# Side-chain changes in a minibinder against Paenibacillus hemerythrin

The target is hemerythrin from Paenibacillus.

Target sequence: MMFHTPSKAVKLDPNDSARPSAFMQLAIRLQAEHEQLKASCASLGELSARVASSHGDYGTVKLLKELRAQAEELLQQLERHAKWEDEELFPVFSRYYDKKDEPTILPSLWVLEKDHELALQFFDSFLQSSRTLIGMLMLDKGRPDLTLMKLLKDGCDQLTQGCLILTGHFEMEEELIFPLAEEILTDLDYLFS

Starting binder sequence: MIFKIFYNGKVIILRFDFSPSDKLAQIAQRAAMILYNMLENNDGDIEEGIEVLKSLLRLVDDNSEEEFRNVEKLKEKAKEKRKK

The predicted pose of the binder on its target:
């Protein structure tokens, strides 16, 4: 829980002088998790392009299995990240600004929450179609079906769209959150001075 | 800034009088994309999405009332198509 609770009233202890950094820790964690997720999206995008340009042979099946494994790992990271944002990060900002006549905050948080759902739809679509495609490719002995290759490329496009949604999400969220985090930290410093 | 939404054989154009690099404009653009996805799937919180988009547009575009009417037209067309 990264909510700063004043019940213990940061007693101006020098070791507690980093207590205003509780909101800074939210921002640090956000940035660190976003850097990791962006790197995973870049890796997925590169592998997805190799799959989409492949010939539909056993090498394609091997690449597609690796792509699925990376996508599943990214989804686990994203679900944990989104849960933290929804339960820990966003409530701090929405409560702080609920009475401050800041009309952009709640609609913006709604958008950021829906981004997770949108990206998940694209990743789920890829994971479902690619499971079937692996079975079909393993039965095809050396001549790629044009329909099958189109389905493979469509699946890779879904994965790419999910990554684009996420990359834009991280950028918008950081541009929104970092200035607000700084404002909250300033108020806490004033209260403890 | 111009969003083009393809729906029911038509191109629907939403215009905003702000820079594409504006932070709030980027959020409004994503809200419109999310709403379009909800309308196409006839799924999700369509009424809430319309209110969010209206809130964002009122903050960044003095001409937003015309765009609100266009969004309402999209909503009514989706309801009619679903019933048929």
């Amino acid at each position: 829980m990264m909510f700063h609770t004043p019940s213990k009233a940061v007693k101006l202890d020098p070791n507690d002088s980093a207590r205003p950094s509780a909101f800074m820790q939210l921002a640090i964690r956000l940035q660190a998790e976003h850097e990791q997720l962006k790197a995973s999206c870049a890796s997925l995008g590169e592998l997805s392009a190799r799959v989409a340009s492949s010939h539909g042979d056993y090498g394609t099946v091997k690449l597609l299995k690796e792509l699925r494994a990376q996508a599943e790992e990214l989804l686990q990271q994203l679900e944990r990240h989104a849960k933290w944002e929804d339960e820990e990060l966003f409530p701090v900002f929405s409560r702080y600004y609920d009475k401050k006549d800041e009309p952009t905050i709640l609609p913006s948080l709604w958008v950021l929450e829906k981004d997770h759902e949108l990206a998940l739809q694209f990743f789920d679509s890829f994971l479902q179609s690619s499971r079937t495609l692996i079975g079909m490719l393993m039965l095809d002995k050396g001549r790629p079906d044009l329909t099958l290759m189109k389905l493979l490329k469509d699946g890779c496009d879904q994965l790419t769209q999910g990554c684009l949604i996420l990359t834009g999400h991280f950028e918008m969220e950081e541009e929104l959150i970092f200035p607000l985090a700084e404002e909250i930290l300033t108020d806490l410093d004033y209260l403890f001075s | 800034m111009i969003f083009k939404i393809f729906y029911n054989g038509k191109v629907i154009i939403l215009r905003f009088d702000f820079s594409p690099s504006d932070k709030l404009a980027q959020i409004a653009q994503r809200a419109a994309m999310i709403l379009y996805n909800m309308l196409e799937n006839n799924d999700g919180d369509i009424e809430e999405g319309i209110e969010v988009l209206k809130s964002l547009l009122r903050l960044v575009d003095d001409n937003s009332e015309e765009e609100f009417r266009n969004v309402e037209k999209l909503k009514e067309k989706a309801k009619e198509k679903r019933k048929k």

All structures and changes in binding described here are computed predictions, and none is a laboratory measurement.

## Leucine 56 to glutamate

Changing leucine 56 to glutamate in the binder's second helix lowers predicted affinity. Leu56 rests against target Pro107 in the parent, whereas the variant cannot be placed reliably on the target. A charged group is probably a poor partner for the nonpolar proline ring.

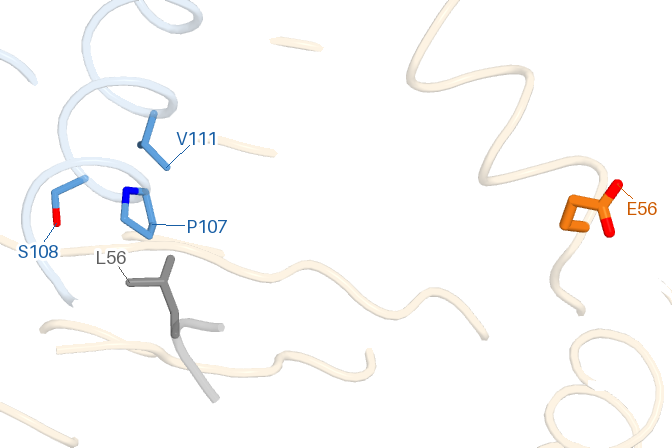
Leucine 56 to glutamate, overlaid on the parent's pose, with the old side chain gray, the new one orange and target Pro107, Ser108 and Val111 blue. Only one of the repeated predictions is pictured each time, with dashes for its possible hydrogen bonds; some don't hold up in repeat predictions, and the text doesn't count them.

## Asparagine 37 to proline and leucine 59 to tryptophan

With proline at 37 in the first helix and tryptophan at 59 in the second, predicted affinity is lower. The parent's Asn37 touches target Leu118, and its Leu59 meets target Pro103 and Thr104. The variant's binding position is uncertain. Proline may disrupt the helix, or tryptophan may be too bulky.

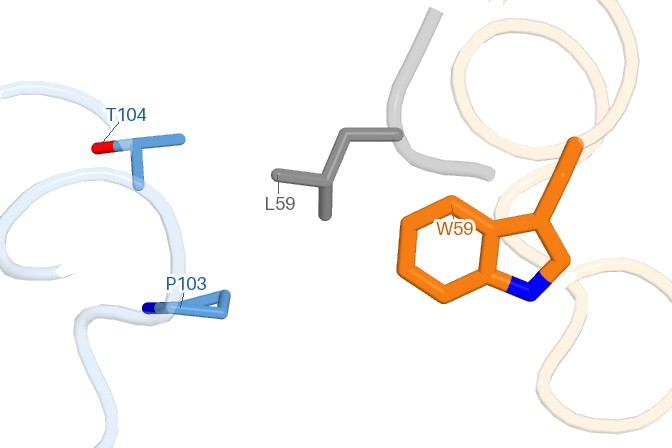
Leucine 59 to tryptophan, overlaid on the parent's pose beside target Pro103 and Thr104.

## Lysine 23 to leucine

Changing lysine 23 to leucine in the first helix gives much higher predicted affinity, and this variant becomes the parent. Lys23 touches target Glu175 and hydrogen bonds to its backbone. Leucine gives up that bond but lies against target Met172, Glu175 and Leu176, while binder Arg30 gains packing against target Ile165. Covering the nonpolar methionine and leucine apparently outweighs the lost bond.

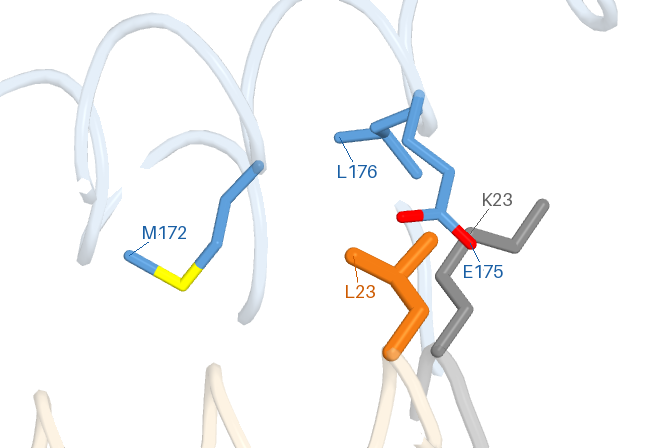
Lysine 23 to leucine, with target Met172, Glu175 and Leu176.

## Isoleucine 27 to leucine

Predicted affinity is about the same when isoleucine 27, in the first helix, changes to leucine. Both side chains meet target Ser108 and Val111, and leucine also reaches Leu112 and Met172. The wider contact brings no evident benefit, and the parent keeps isoleucine.

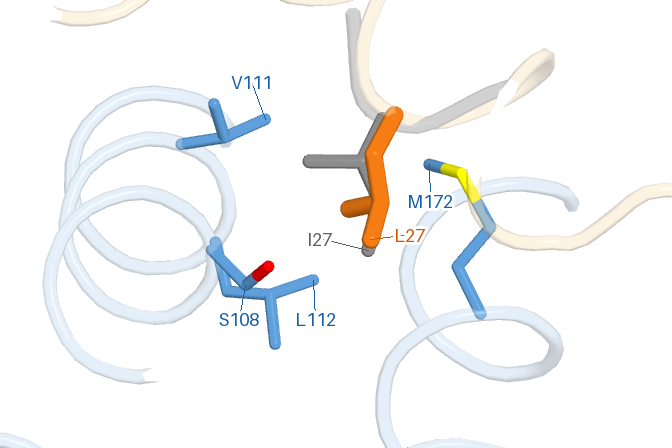
Isoleucine 27 to leucine, with target Ser108, Val111, Leu112 and Met172.

## Leucine 24 to tyrosine and glutamate 48 to isoleucine

Tyrosine at 24 in the first helix and isoleucine at 48 in the second together lower predicted affinity. Residue 24 trades target Thr104 for Leu176. Ile48 still touches target Trp110 but cannot make glutamate's hydrogen bond to it. Binder Ser55 gains target Pro107, while binder Met38 and Leu59 lose target Lys114 and Pro103, respectively. Either change could account for the decline.

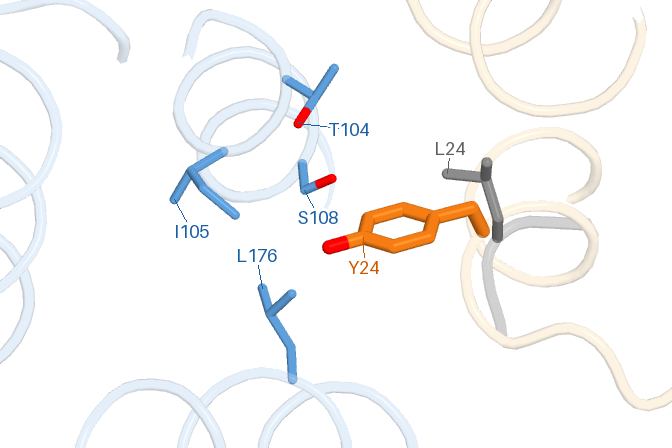
Leucine 24 to tyrosine, with target Thr104, Ile105, Ser108 and Leu176.

## Alanine 31 to histidine and valine 52 to aspartate

The variant with histidine at 31 in the first helix and aspartate at 52 in the second has much lower predicted affinity. In the parent, Ala31 grazes target Val111, and Val52 sits against target Pro107 and Trp110. No dependable complex emerges for the variant. Aspartate may bury a charge against these rings, and histidine may crowd the space that alanine occupies.

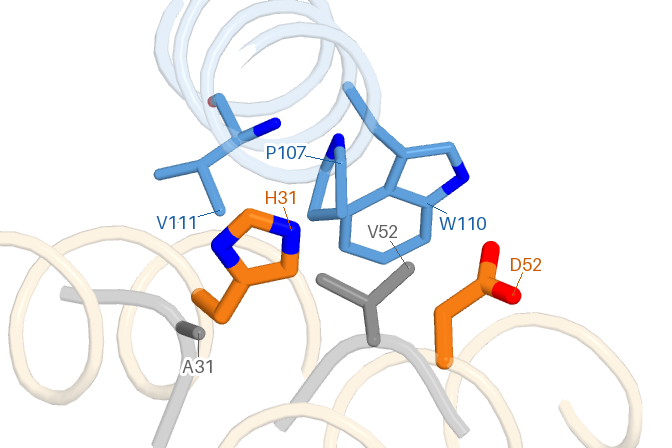
Valine 52 to aspartate and alanine 31 to histidine, overlaid on the parent's pose beside target Pro107, Trp110 and Val111.

## Leucine 24 to isoleucine and leucine 59 to asparagine

Predicted affinity is higher with isoleucine at 24 and asparagine at 59, and both changes pass into the parent. Ile24 keeps the contact with target Thr104. Asn59 also touches that threonine but loses leucine's contact with target Pro103. These contacts do not explain the gain, and neither change is tested alone.

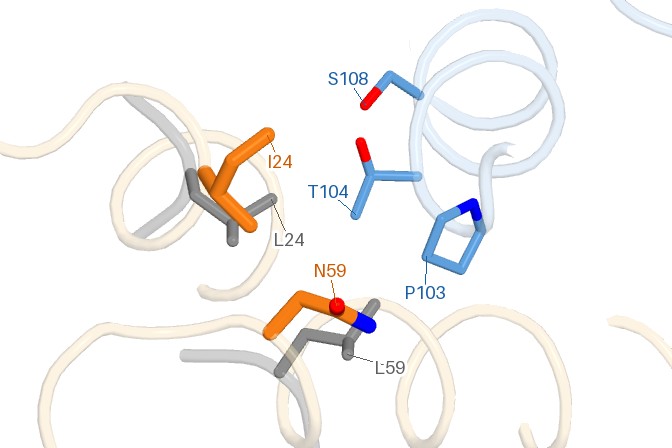
Leucine 59 to asparagine and leucine 24 to isoleucine, with target Pro103, Thr104 and Ser108.

## Leucine 23 to lysine and valine 52 to tyrosine

Restoring lysine at 23 while placing tyrosine at 52 makes predicted affinity much lower. The variant has no reliable placement. Removing Leu23 from target Met172 and Leu176 reverses an earlier large gain and may be explanation enough. Tyrosine could also be too large for valine's place beside target Pro107 and Trp110.

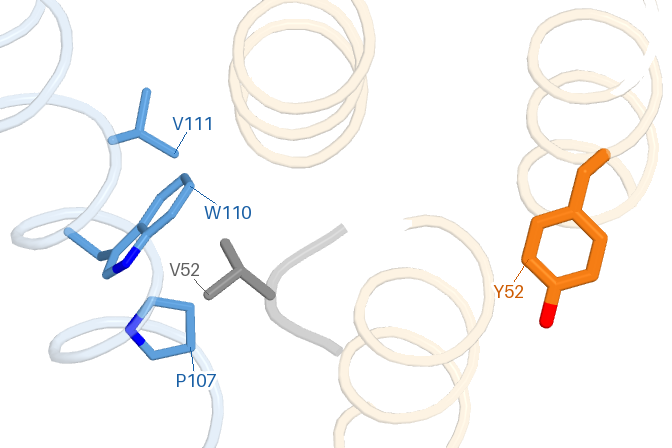
Valine 52 to tyrosine, overlaid on the parent's pose beside target Pro107, Trp110 and Val111.

## Asparagine 37 to alanine and aspartate 45 to glutamine

Alanine at 37 and glutamine at loop position 45 leave predicted affinity essentially unchanged, so the parent stands. Alanine loses asparagine's contact with target Leu118 and its hydrogen bond to Gln121. Gln45 hydrogen bonds to target Lys114, where this parent's Asp45 only brushes target Trp110. Binder Ile34 loses target Trp110 and Val111, while the binder's N-terminal segment gains target Phe122 and Asp157. The gains and losses may cancel.

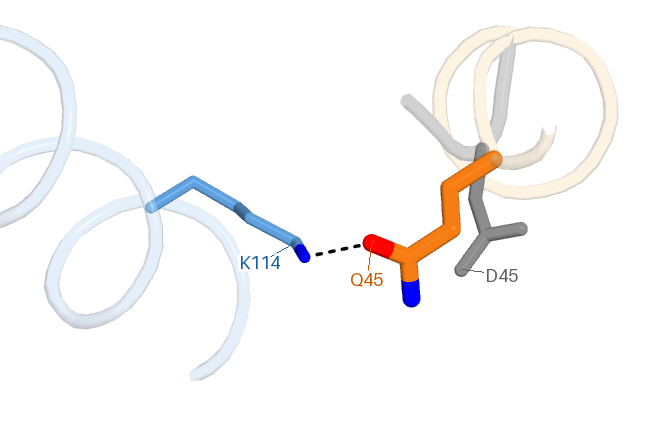
Aspartate 45 to glutamine, with target Lys114.

## Glutamine 26 to methionine

Changing glutamine 26 to methionine in the first helix has little effect on predicted affinity and is not retained. Methionine settles against target Met172, which glutamine hardly reaches, and the binder shifts on the target. Added nonpolar contact here seems insufficient by itself.

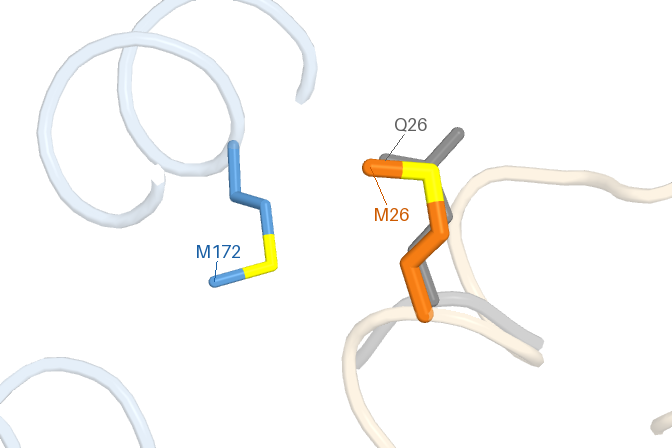
Glutamine 26 to methionine, with target Met172.

## Leucine 23 to isoleucine and glycine 49 to phenylalanine

With isoleucine at 23 and phenylalanine at 49 in the second helix, predicted affinity is far lower. Ile23 keeps leucine's partners. Gly49 scarcely touches target Trp110, whereas Phe49 presses against it and Val111. Binder Ile27 and Ala31 gain contacts, but Arg30 loses packing against target Val111 and Ile165, and binder Ile34 loses target Trp110. The new ring may displace the first helix, although a cost from isoleucine's branching cannot be excluded.

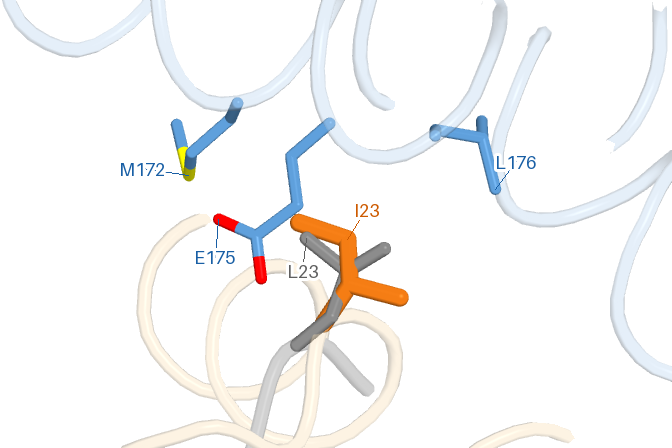
Leucine 23 to isoleucine, with target Met172, Glu175 and Leu176.

## Phenylalanine 18 to glutamine and glutamine 26 to arginine

Glutamine at loop position 18 and arginine at 26 give higher predicted affinity, making this variant the parent. Residue 18 has no persistent target contact before or after. Arg26 lies along target Met172 and forms a salt bridge with Glu175. Since methionine reaches Met172 without benefit, the charge pair is a plausible cause, though the change at 18 may contribute.

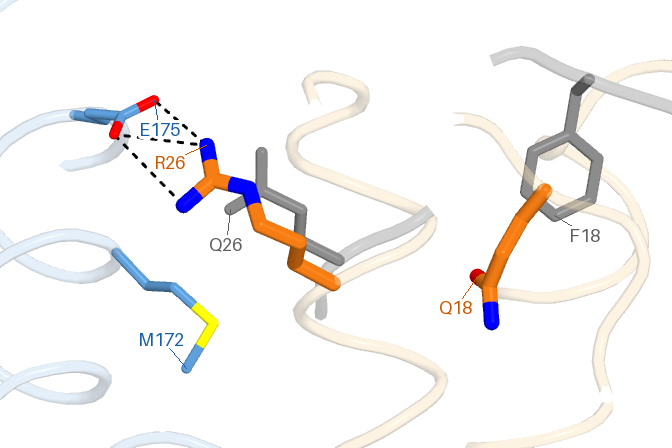
Glutamine 26 to arginine and phenylalanine 18 to glutamine, with target Met172 and Glu175.

## Arginine 30 to methionine and glycine 49 to tyrosine

Methionine at 30 in the first helix, combined with tyrosine at 49, lowers predicted affinity sharply. The parent's Arg30 touches target Val111 and Met172, forms a salt bridge with Asp115 and hydrogen bonds to the Ile165 backbone. The variant cannot be positioned with confidence. Methionine can make neither polar interaction, and an aromatic ring at 49 may again crowd the interface.

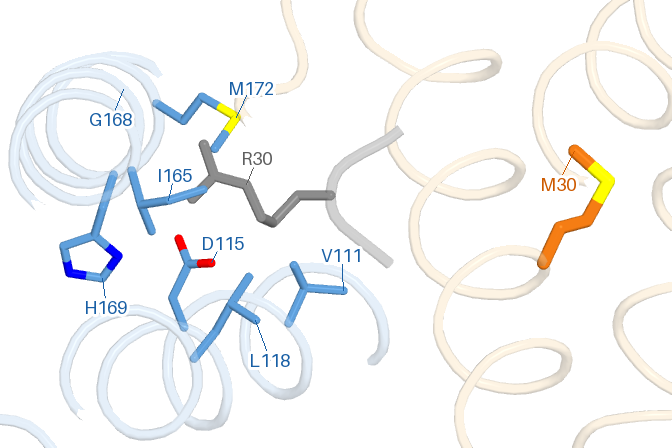
Arginine 30 to methionine, overlaid on the parent's pose near target Val111, Asp115, Ile165 and Met172.

## Arginine 30 to histidine and leucine 56 to phenylalanine

Predicted affinity holds roughly level with histidine at 30 and phenylalanine at 56, and neither is kept. His30 replaces the salt bridge to target Asp115 with a hydrogen bond and touches Ile165, Gly168 and Met172. Phe56 extends beyond target Pro107 to Thr104, Ser108 and Val111. Binder Tyr7 and Asn8 gain contacts while Met33 and Ser55 lose some, with no apparent net advantage.

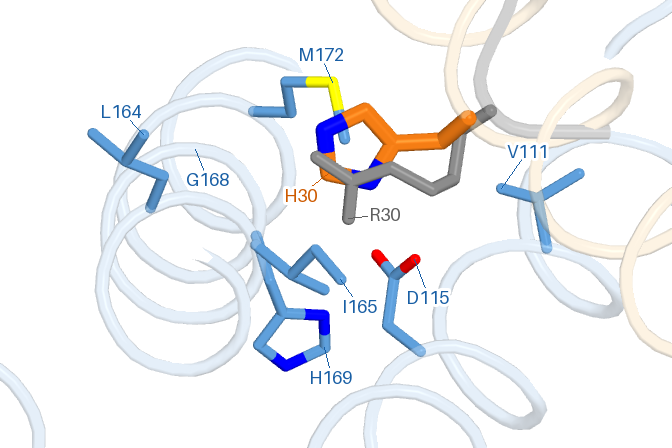
Arginine 30 to histidine in the paired variant, near target Asp115, Ile165, Gly168 and Met172.

## Arginine 30 to histidine alone

On its own, arginine 30 to histidine leaves predicted affinity similar, and the parent keeps arginine. His30 makes the same contacts as in the paired variant. Binder Met33 loses target Leu118, and binder Ser55 loses target Pro103 and Pro107. The salt bridge thus appears replaceable by a hydrogen bond with packing, and the comparison suggests that Phe56 adds little.

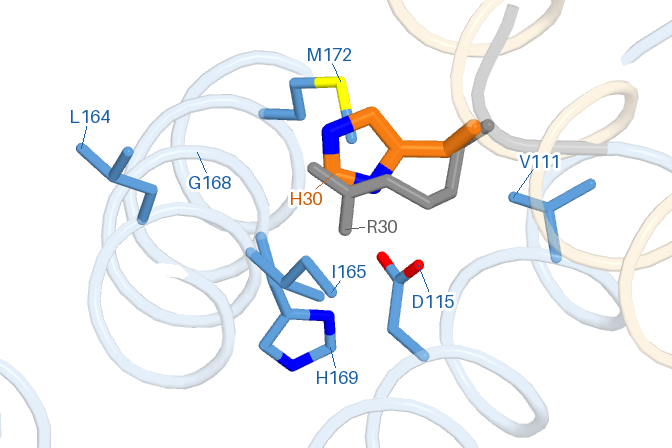
Arginine 30 to histidine, near target Val111, Asp115, Ile165 and Met172.

## Methionine 33 to isoleucine and serine 55 to isoleucine

Isoleucines at 33 in the first helix and 55 in the second make no appreciable difference to predicted affinity and are not adopted. Met33 contacts target Leu118 and Ile165, whereas Ile33 only skims the former. Ile55 stays against target Pro107 but lacks serine's hydrogen bond to the Pro103 backbone. The lost interactions seem to matter little in this pairing.

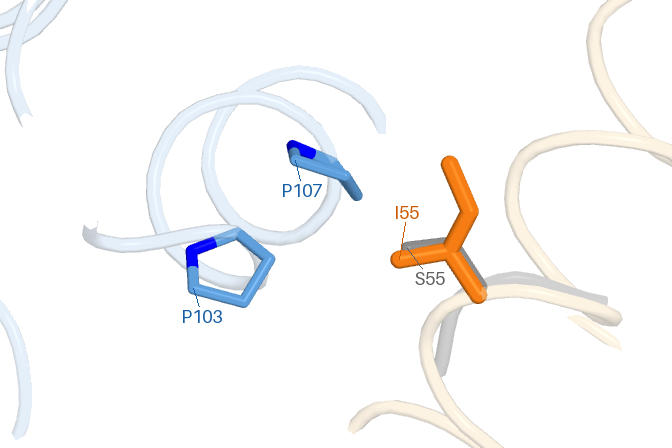
Serine 55 to isoleucine, with target Pro103 and Pro107.

## Isoleucine 12 to asparagine and isoleucine 27 to leucine

The variant with asparagine at 12 in the second strand and leucine at 27 roughly matches the parent in predicted affinity and does not replace it. Neither residue at 12 engages the target consistently. Leu27 adds target Leu112 to isoleucine's contacts with Ser108, Val111 and Met172, again without evident benefit.

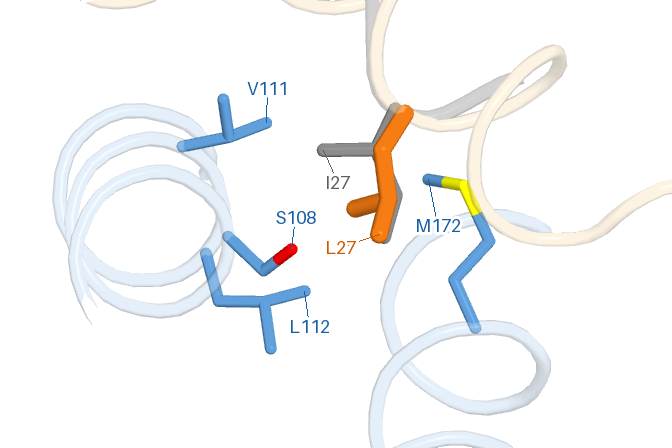
Isoleucine 27 to leucine, with target Ser108, Val111, Leu112 and Met172.

## The resulting design and what the predictions favor

The best design combines phenylalanine 18 to glutamine, lysine 23 to leucine, leucine 24 to isoleucine, glutamine 26 to arginine and leucine 59 to asparagine. Its predicted affinity is much higher than that of the starting binder, and its interface is modelled with confidence.

Final binder sequence: MIFKIFYNGKVIILRFDQSPSDLIARIAQRAAMILYNMLENNDGDIEEGIEVLKSLLRNVDDNSEEEFRNVEKLKEKAKEKRKK

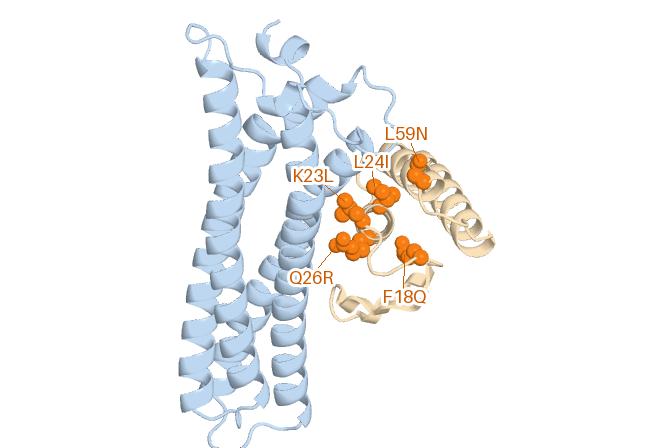
The whole final complex, with the target pale blue, the binder pale orange and side chains that differ from the start as orange spheres.

The predictions favor two helices presenting a largely nonpolar face, with polar side chains where the target offers partners. The clearest preference is for leucine over lysine at binder position 23, against target Met172 and Leu176. Position 27 accepts isoleucine or leucine beside target Val111. Position 30 accepts arginine or histidine, both able to bond to target Asp115. Arginine at 26, facing target Glu175, is favored, as are Ile24 and Asn59 beside target Thr104, though this evidence comes from paired changes.

Binder Ile34, Met38, Val52 and Leu56 cover the target surface around Pro107 and Trp110. Nearby, binder Glu48 hydrogen bonds to that tryptophan, and binder Asp45 pairs with target Lys114. Position 56 suits a nonpolar residue, and the predictions disfavor glutamate there. Less certainly, because each appears only alongside another change, they disfavor aspartate or tyrosine at 52, aromatic rings at 24, 31, 49 and 59, proline at 37 and isoleucine at 48. Additional contact alone often leaves predicted affinity unchanged, so matching the local size and polarity appears to matter more than touching more of the target.